Side-chain preferences of a nanobody modelled against a Legionella lysozyme inhibitor domain

The nanobody covered a strand and an adjacent loop on the C-type lysozyme inhibitor domain-containing protein of Legionella, a surface where hydrophobic side chains lay among charged residues and exposed backbone. Nothing was measured in a laboratory: a predictive model supplied both the structures and the verdict on each mutant.

Target sequence: MKKGLAVLMVFLGFPVFAGTKTMECVLQGVSERVIFALPEKAGEMPSIDFVYPVKVSLYSLRDNNLLLMAVDSEDSSRPRLFISAQKTANQSGYDGQFMTDAGGNALQVDNGPVRCHLKQLNRPE

Starting nanobody: QVQLQESGGGLVQPGGSLRLSCAASGSTFGINTMGWYRQVPGKERELVATISRFGSTYFADSARGRFTISRGNAKNTVYLQMNNLKPEDTAVYYCWSKLVLVGDGGTWGQGTQVTVSS

Predicted starting complex, target first:
């Protein structure tokens, strides 16, 4: 009886793309930034980092307008973050207003100017 | 492919202190906010404390004033200092990390038991 050993070499040579486009927002008066990767497909929601765990419930980036709302990850009825910003003719970024709620049972709302800009990141694996 | 490893749990008397540690390993790309949840058997997991990569912190009402959270120099380690521990702090404490730039909502450690008993 003849036993053949077949060695299958599978070449997984697809390059990992370096660089993911991200939006970084500086919330004036708060020592926090909001950072998220731009979704690749229309209608997709980004995942965002915030000091409180959140889930994005509204996202639009079009016609030089950025709109983002994130709710408490455990309570979809409680907004925790809102950003509305527009690109100005004389700037490469987006300027607008934010609201945050970092409270426990009671509300702890901050609001003010926000400035956002696009960045490209390398993504080492 | 981020892995979180907790340590520092144990048995302590009421009024005592414990310091929990959590170290992230593997590909740390996209790690941002880290923190701690806790869970008592049969109850839902509750958020205890978080720290962003920019140093902002959040504490649940039950932890505020008794616990502090800090981030190590390597940025991929967080510490929860728990002071004046009470029996109601008894739980499994889970490290949690938000993963943003790899399209993942977050990752959990395996948990460490904290028991506060006379």
């Amino acid at each position: 009886m003849k036993k053949g050993l077949a060695v299958l070499m599978v070449f997984l040579g697809f390059p990992v793309f370096a660089g993911t486009k991200t939006m970084e927002c500086v919330l004036q008066g708060v020592s926090e930034r909001v950072i998220f990767a731009l979704p690749e497909k229309a209608g997709e929601m980004p995942s965002i980092d915030f000091v409180y765990p959140v889930k994005v419930s509204l996202y639009s980036l079009r016609d030089n307008n950025l709109l983002l709302m994130a709710v408490d990850s455990e309570d979809s009825s409680r907004p925790r973050l809102f950003i509305s910003a527009q690109k100005t003719a004389n700037q490469s970024g987006y300027d607008g207003q934010f609201m945050t709620d970092a409270g426990g049972n009671a509300l702890q709302v901050d609001n003010g100017p926000v400035r956002c800009h696009l960045k490209q990141l390398n993504r080492p694996e | 492919q981020v892995q979180l490893q907790e340590s520092g749990g144990g048995l302590v008397q009421p009024g005592g202190s414990l310091r929990l540690s959590c170290a992230a390993s593997g590909s740390t790309f996209g790690i941002n906010t880290m923190g701690w949840y806790r869970q008592v058997p049969g109850k839902e997991r509750e958020l205890v404390a978080t720290i962003s990569r920019f140093g902002s912190t959040y504490f649940a009402d039950s932890a505020r004033g008794r616990f502090t959270i800090s981030r190590g120099n390597a940025k991929n380690t967080v510490y929860l200092q728990m002071n004046n521990l009470k029996p109601e702090d008894t739980a499994v404490y889970y490290c949690w990390s938000k993963l943003v730039l790899v399209g993942d909502g977050g990752t959990w450690g395996q948990g460490t038991q904290v028991t506060v008993s006379s």

Residues were numbered sequentially along each chain, not by an antibody scheme. Initially, CDR2 lay against target E32, R33 and I35, while all three CDRs met the target loop from S47 to P53. Each mutant was made from, and compared with, the best design so far, called the reference.

The CDR3 mutant V100->I/L101->V/D104->Y was disfavored by the calculation. The nanobody shifted: position 100 left target I48 for I35, F36 and A37 while keeping D49, and position 101 exchanged target A37 and L121 for F17. The new tyrosine reached target K55, but framework L47 lost target Y52. The new packing apparently did not compensate for what was displaced.

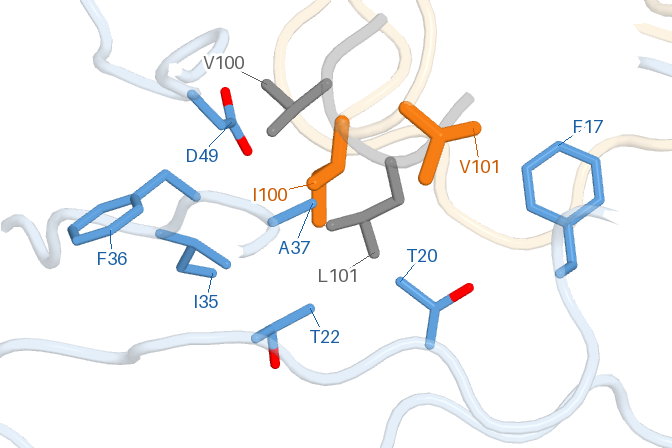
V100->I and L101->V near target F17, I35, A37 and D49, with old side chains in gray, new ones in orange and target residues in blue. The close-ups each come from a single predicted structure, whose polar contacts are dashed; the discussion ignores those that don't recur across predictions.

T28->I/S52->N/R53->S was predicted to stabilize the complex and became the reference. In CDR2, S52 had hydrogen-bonded to target E32, whereas the longer asparagine, in a shifted pose, bridged the backbones of target R33 and D49. Binder R53 had only grazed target I35, while serine hydrogen-bonded to target D49 through both backbone and side chain. Binder F54 also gained target E24 and V34. As I28 in CDR1 made no lasting contact, the CDR2 pair was the likelier cause, although neither substitution was tested alone.

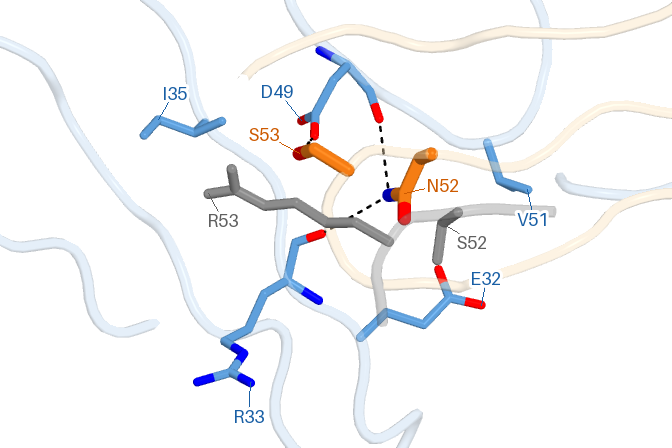
S52->N and R53->S with target E32, R33, I35, D49 and V51.

L101->I was predicted to be harmless but no improvement, and was not kept. This CDR3 side chain gave up target L121 and merely brushed S47. Its neighbors compensated, it seemed: the backbone of binder L99 bonded to target S47, and binder V102 met target P39.

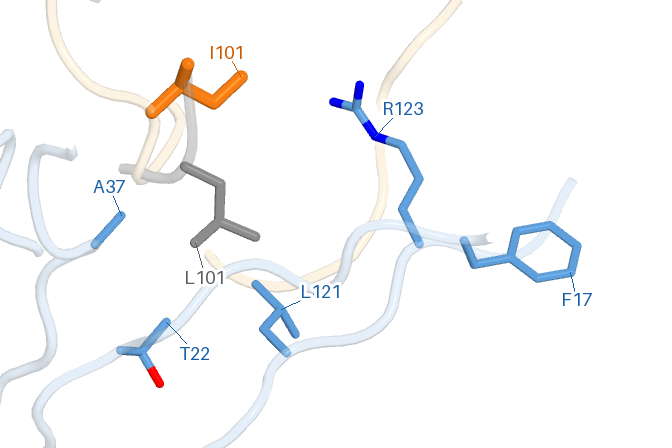
L101->I with target F17, A37, L121 and R123.

I28->L/T50->K/K98->R was far less likely to bind, by the model, which found no reliable placement for it. T50 in CDR2 had bonded to the backbone of target V51 and rested against P53, while K98 in CDR3 had bonded to the backbone of target V54. A long, charged lysine may not have fitted the threonine's space, though the arginine could also have contributed.

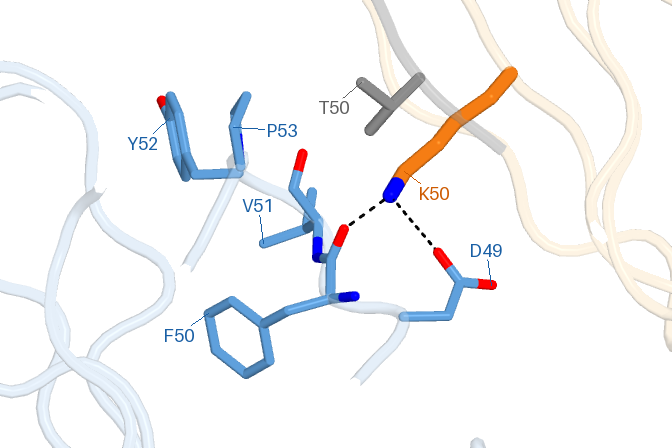
T50->K beside the target loop from D49 to P53.

The calculation strongly disfavored S27->G/F29->I/F54->L. Neither CDR1 position held a steady contact before or after. In CDR2, leucine kept the phenylalanine's partners, target E24, R33, V34 and I35, and added a backbone hydrogen bond to R33. The contacts therefore did not explain the loss, although a flat ring may cover this patch better than a branched chain.

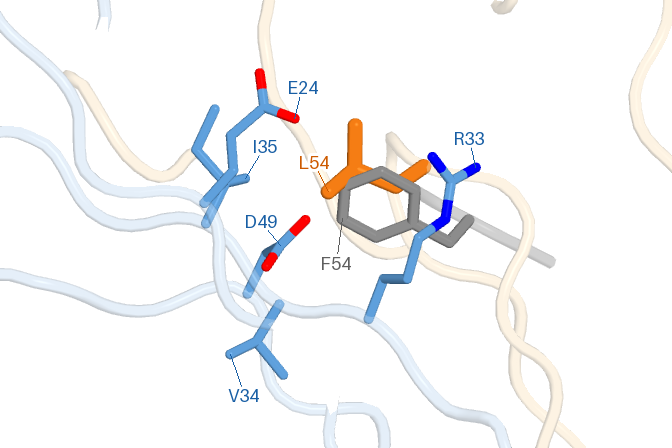
F54->L with target E24, R33, V34 and I35.

F54->E alone was predicted to be very harmful. The complex could no longer be modelled with confidence. The substitution removed a ring from target V34 and I35 and would have put a carboxylate near target E24, so lost hydrophobic packing was plausibly compounded by repulsion, despite the nearby positive charge of target R33.

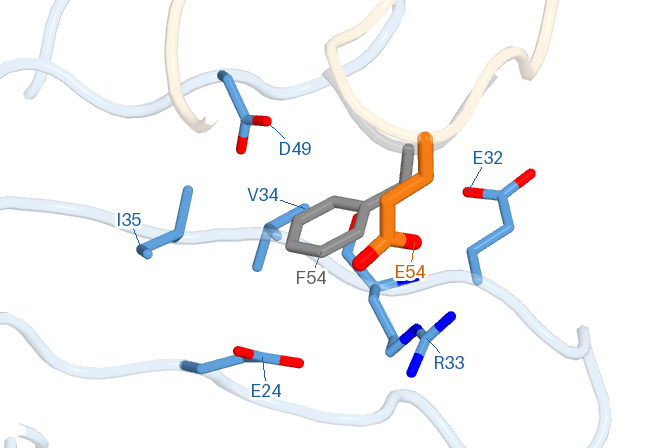
F54->E laid onto the reference pose, with target E24, E32, R33 and I35.

N52->K/F54->E/V100->I was predicted to destabilize the complex greatly. No dependable pose emerged, as with the glutamate alone. Lysine probably could not reproduce the bridge that binder N52 made between target R33 and D49, but its effect, like that of the CDR3 isoleucine, could not be separated.

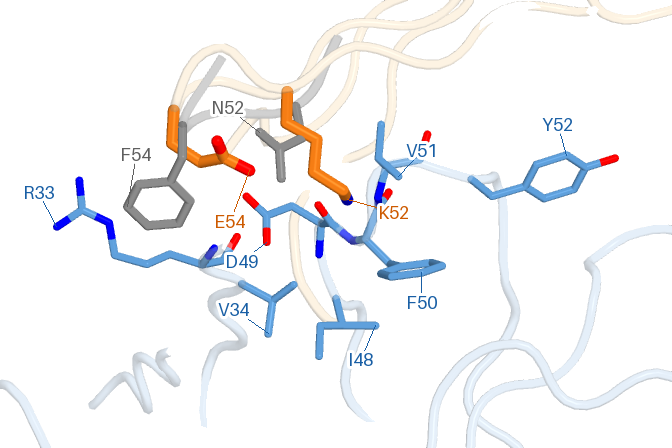
N52->K and F54->E laid onto the reference pose, with target R33, V34, D49 and V51.

By the model, N52->R/T57->Y/K98->H was much less likely to bind. Its position on the target was uncertain. Binder N52 and K98 had both bonded to target backbone, whereas T57 in CDR2 had only skimmed target V51. Such bonds depend on reach and geometry, which arginine and histidine may have failed to match.

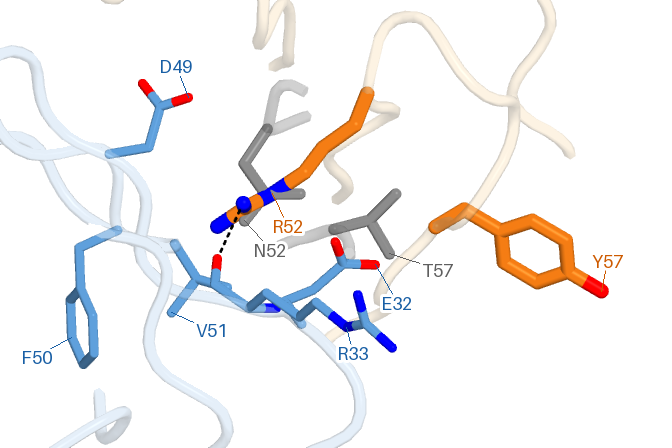
N52->R and T57->Y with target E32, R33, D49 and V51.

S27->E/F54->R/L101->M was heavily disfavored by the calculation. Of the phenylalanine's partners, arginine retained only target R33, placing like charges together. The nanobody moved, its N52 lost the backbone bridge, and its M101 did not hold target L121. A new contact between binder E27 and target V10 evidently could not offset these changes.

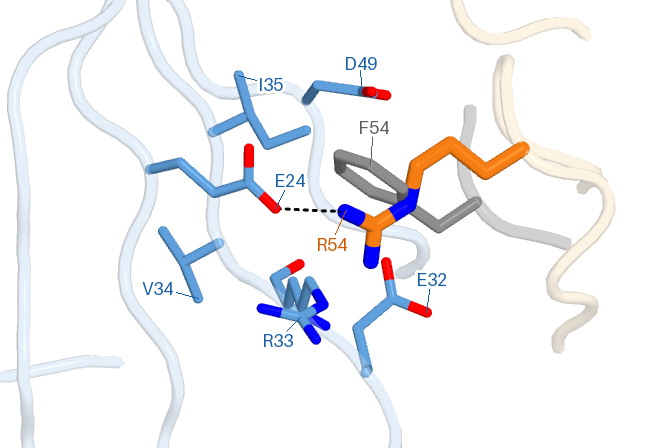
F54->R with target E24, E32, R33 and I35.

F29->S/I31->L/L101->I was predicted to be helpful and was carried forward as the reference. With a shift in pose, CDR1 position 31 moved from target I35 to L121, which binder position 101 had vacated; position 29 still had no steady partner. Binder L99 and V102 gained target S47 and P39, respectively, as with L101->I alone. Since that substitution had been neutral, the gain probably required one or both CDR1 changes, perhaps because target L121 stayed covered.

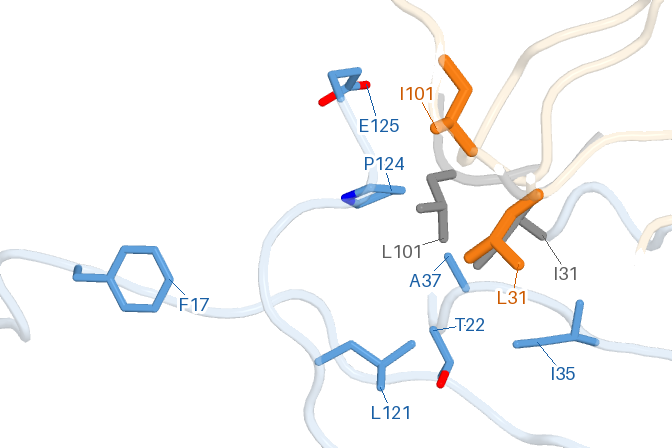
I31->L and L101->I with target F17, I35, A37 and L121.

T33->K/T57->E/D104->A was predicted to destabilize the complex severely. The model could not settle on a pose. T33 in CDR1 had bonded to the backbone of target D49, while binder T57 and D104 had made only glancing contacts. Crowding by lysine at the center of the interface was thus a reasonable, though untested, explanation.

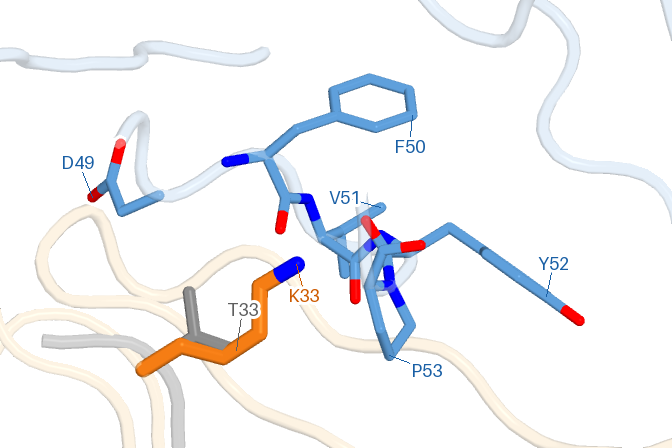
T33->K laid onto the reference pose, beside target D49 to P53.

L99->T, in CDR3, made the nanobody more likely to bind, by the model, and this mutant became the reference. The residue kept its backbone bond to target S47, and the changes appeared around it. Binder V100 paired backbone to backbone with target A37, binder T33 gained the backbone of target F50, and binder K98 exchanged target V54 for S47. The smaller, beta-branched threonine may have acted by adjusting the shape of the loop.

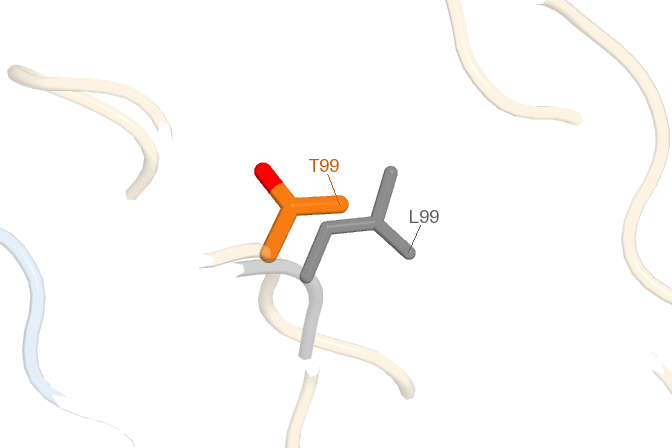
L99->T, with no target residue close enough to be drawn.

W96->V was predicted to be highly harmful. No trustworthy pose remained. The tryptophan, at the base of CDR3, had lain against target P53. Aromatic rings pack well on proline, and valine was probably too small to replace that surface, although the tryptophan may also have supported its own loop.

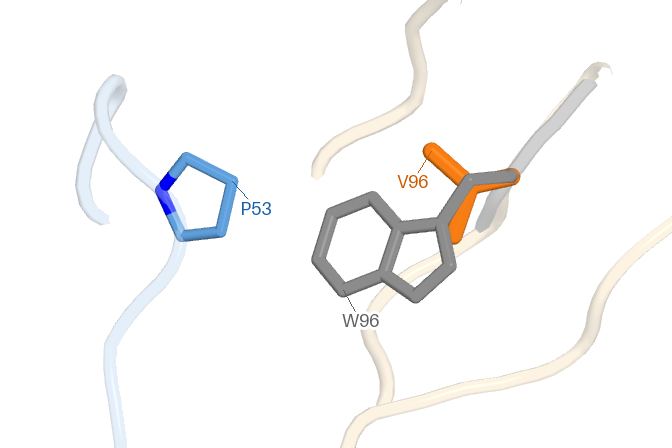
W96->V laid onto the reference pose, with target P53.

S53->R/Y58->V/I101->N was strongly disfavored by the calculation. It could not be placed reliably. The substitutions removed the serine hydroxyl bonded to target D49, the CDR2 ring lying on target V51 and Y52, and the isoleucine that now touched target V16. Any of these losses could have mattered.

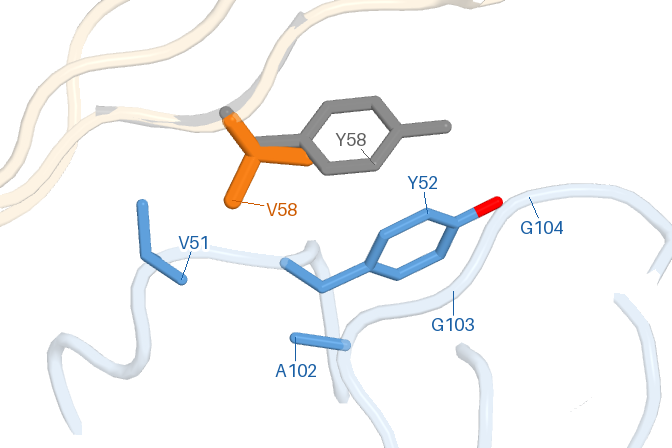
Y58->V laid onto the reference pose, with target V51, Y52 and A102 to G104.

With S27->D/F54->M/S56->Y, the nanobody was far less likely to bind, by the model. The aspartate found no partner, and methionine kept target R33 and I35 but lost E24 and V34. Tyrosine, in CDR2, gave up the serine's contact with target V51 and bonded to the backbone of target S31. Binder T33 and N52 lost their bonds to the backbones of target D49 and R33, respectively, suggesting that contacts at the edge came at the expense of the center.

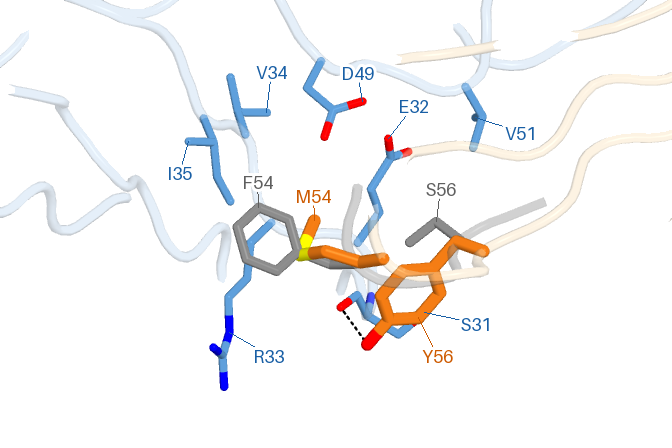
F54->M and S56->Y with target S31, E32, R33, I35 and V51.

S53->T was neither favored nor disfavored by the calculation, and the reference stood. Threonine preserved the hydrogen bonds to target D49 and added packing against I35, while binder V100 lost its backbone pairing with target A37. The shared hydroxyl probably explained the tolerance.

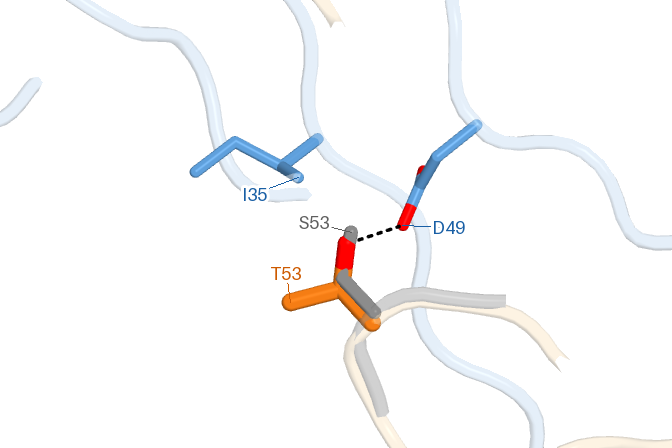
S53->T with target I35 and D49.

F54->V/T57->V/V102->R was predicted to destabilize the complex sharply. Its pose was unresolved. Valine at binder position 54 offered much less surface than the ring, and V102 in CDR3 had fitted against target A37, P39 and E44. Arginine might have paired with that glutamate, but no such benefit was evident in this combination.

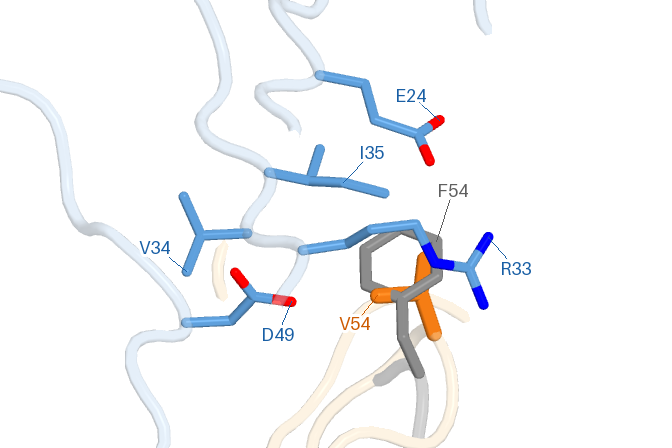
F54->V with target E24, R33, V34 and I35.

The best design overall carried T28->I/F29->S/I31->L/S52->N/R53->S/L99->T/L101->I. It had a confidently predicted interface and was, by the model, far more likely to bind than the starting nanobody.

Final sequence: QVQLQESGGGLVQPGGSLRLSCAASGSISGLNTMGWYRQVPGKERELVATINSFGSTYFADSARGRFTISRGNAKNTVYLQMNNLKPEDTAVYYCWSKTVIVGDGGTWGQGTQVTVSS

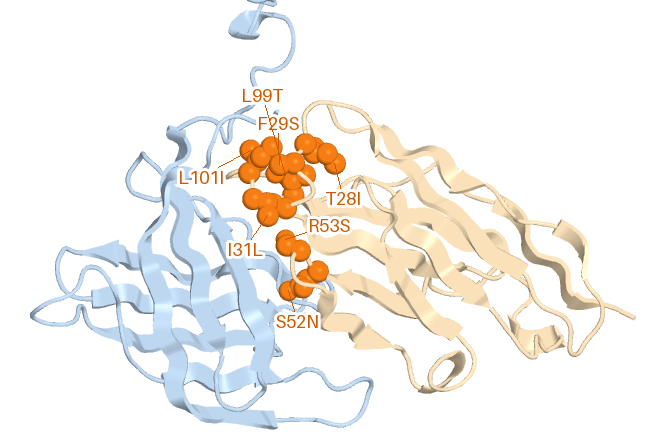
The final complex, with the target in pale blue, the nanobody in pale orange and side chains that differ from the start as orange spheres.

Taken together, the predictions favored a binder with compact polar side chains at the center of the interface. Binder T33 and T50 bonded to the target backbone from D49 to V51, binder N52 bridged target R33 and D49, and serine or threonine at binder position 53 engaged target D49. Aromatic residues flanked this center: binder F54 on target E24 and R33 to I35, binder W96 on target P53 and, on less direct evidence, binder Y58 on target V51 and Y52. In CDR3 the calculation favored threonine at 99, with valines retained at 100 and 102 along target I35 to P39.

The predictions argued against shrinking binder W96 or replacing binder F54, for which every mutant fared far worse, although no other aromatic residue was tried. They also argued against long, positively charged side chains at binder positions 33, 50 and 52, with the caution that these were tested only alongside other substitutions.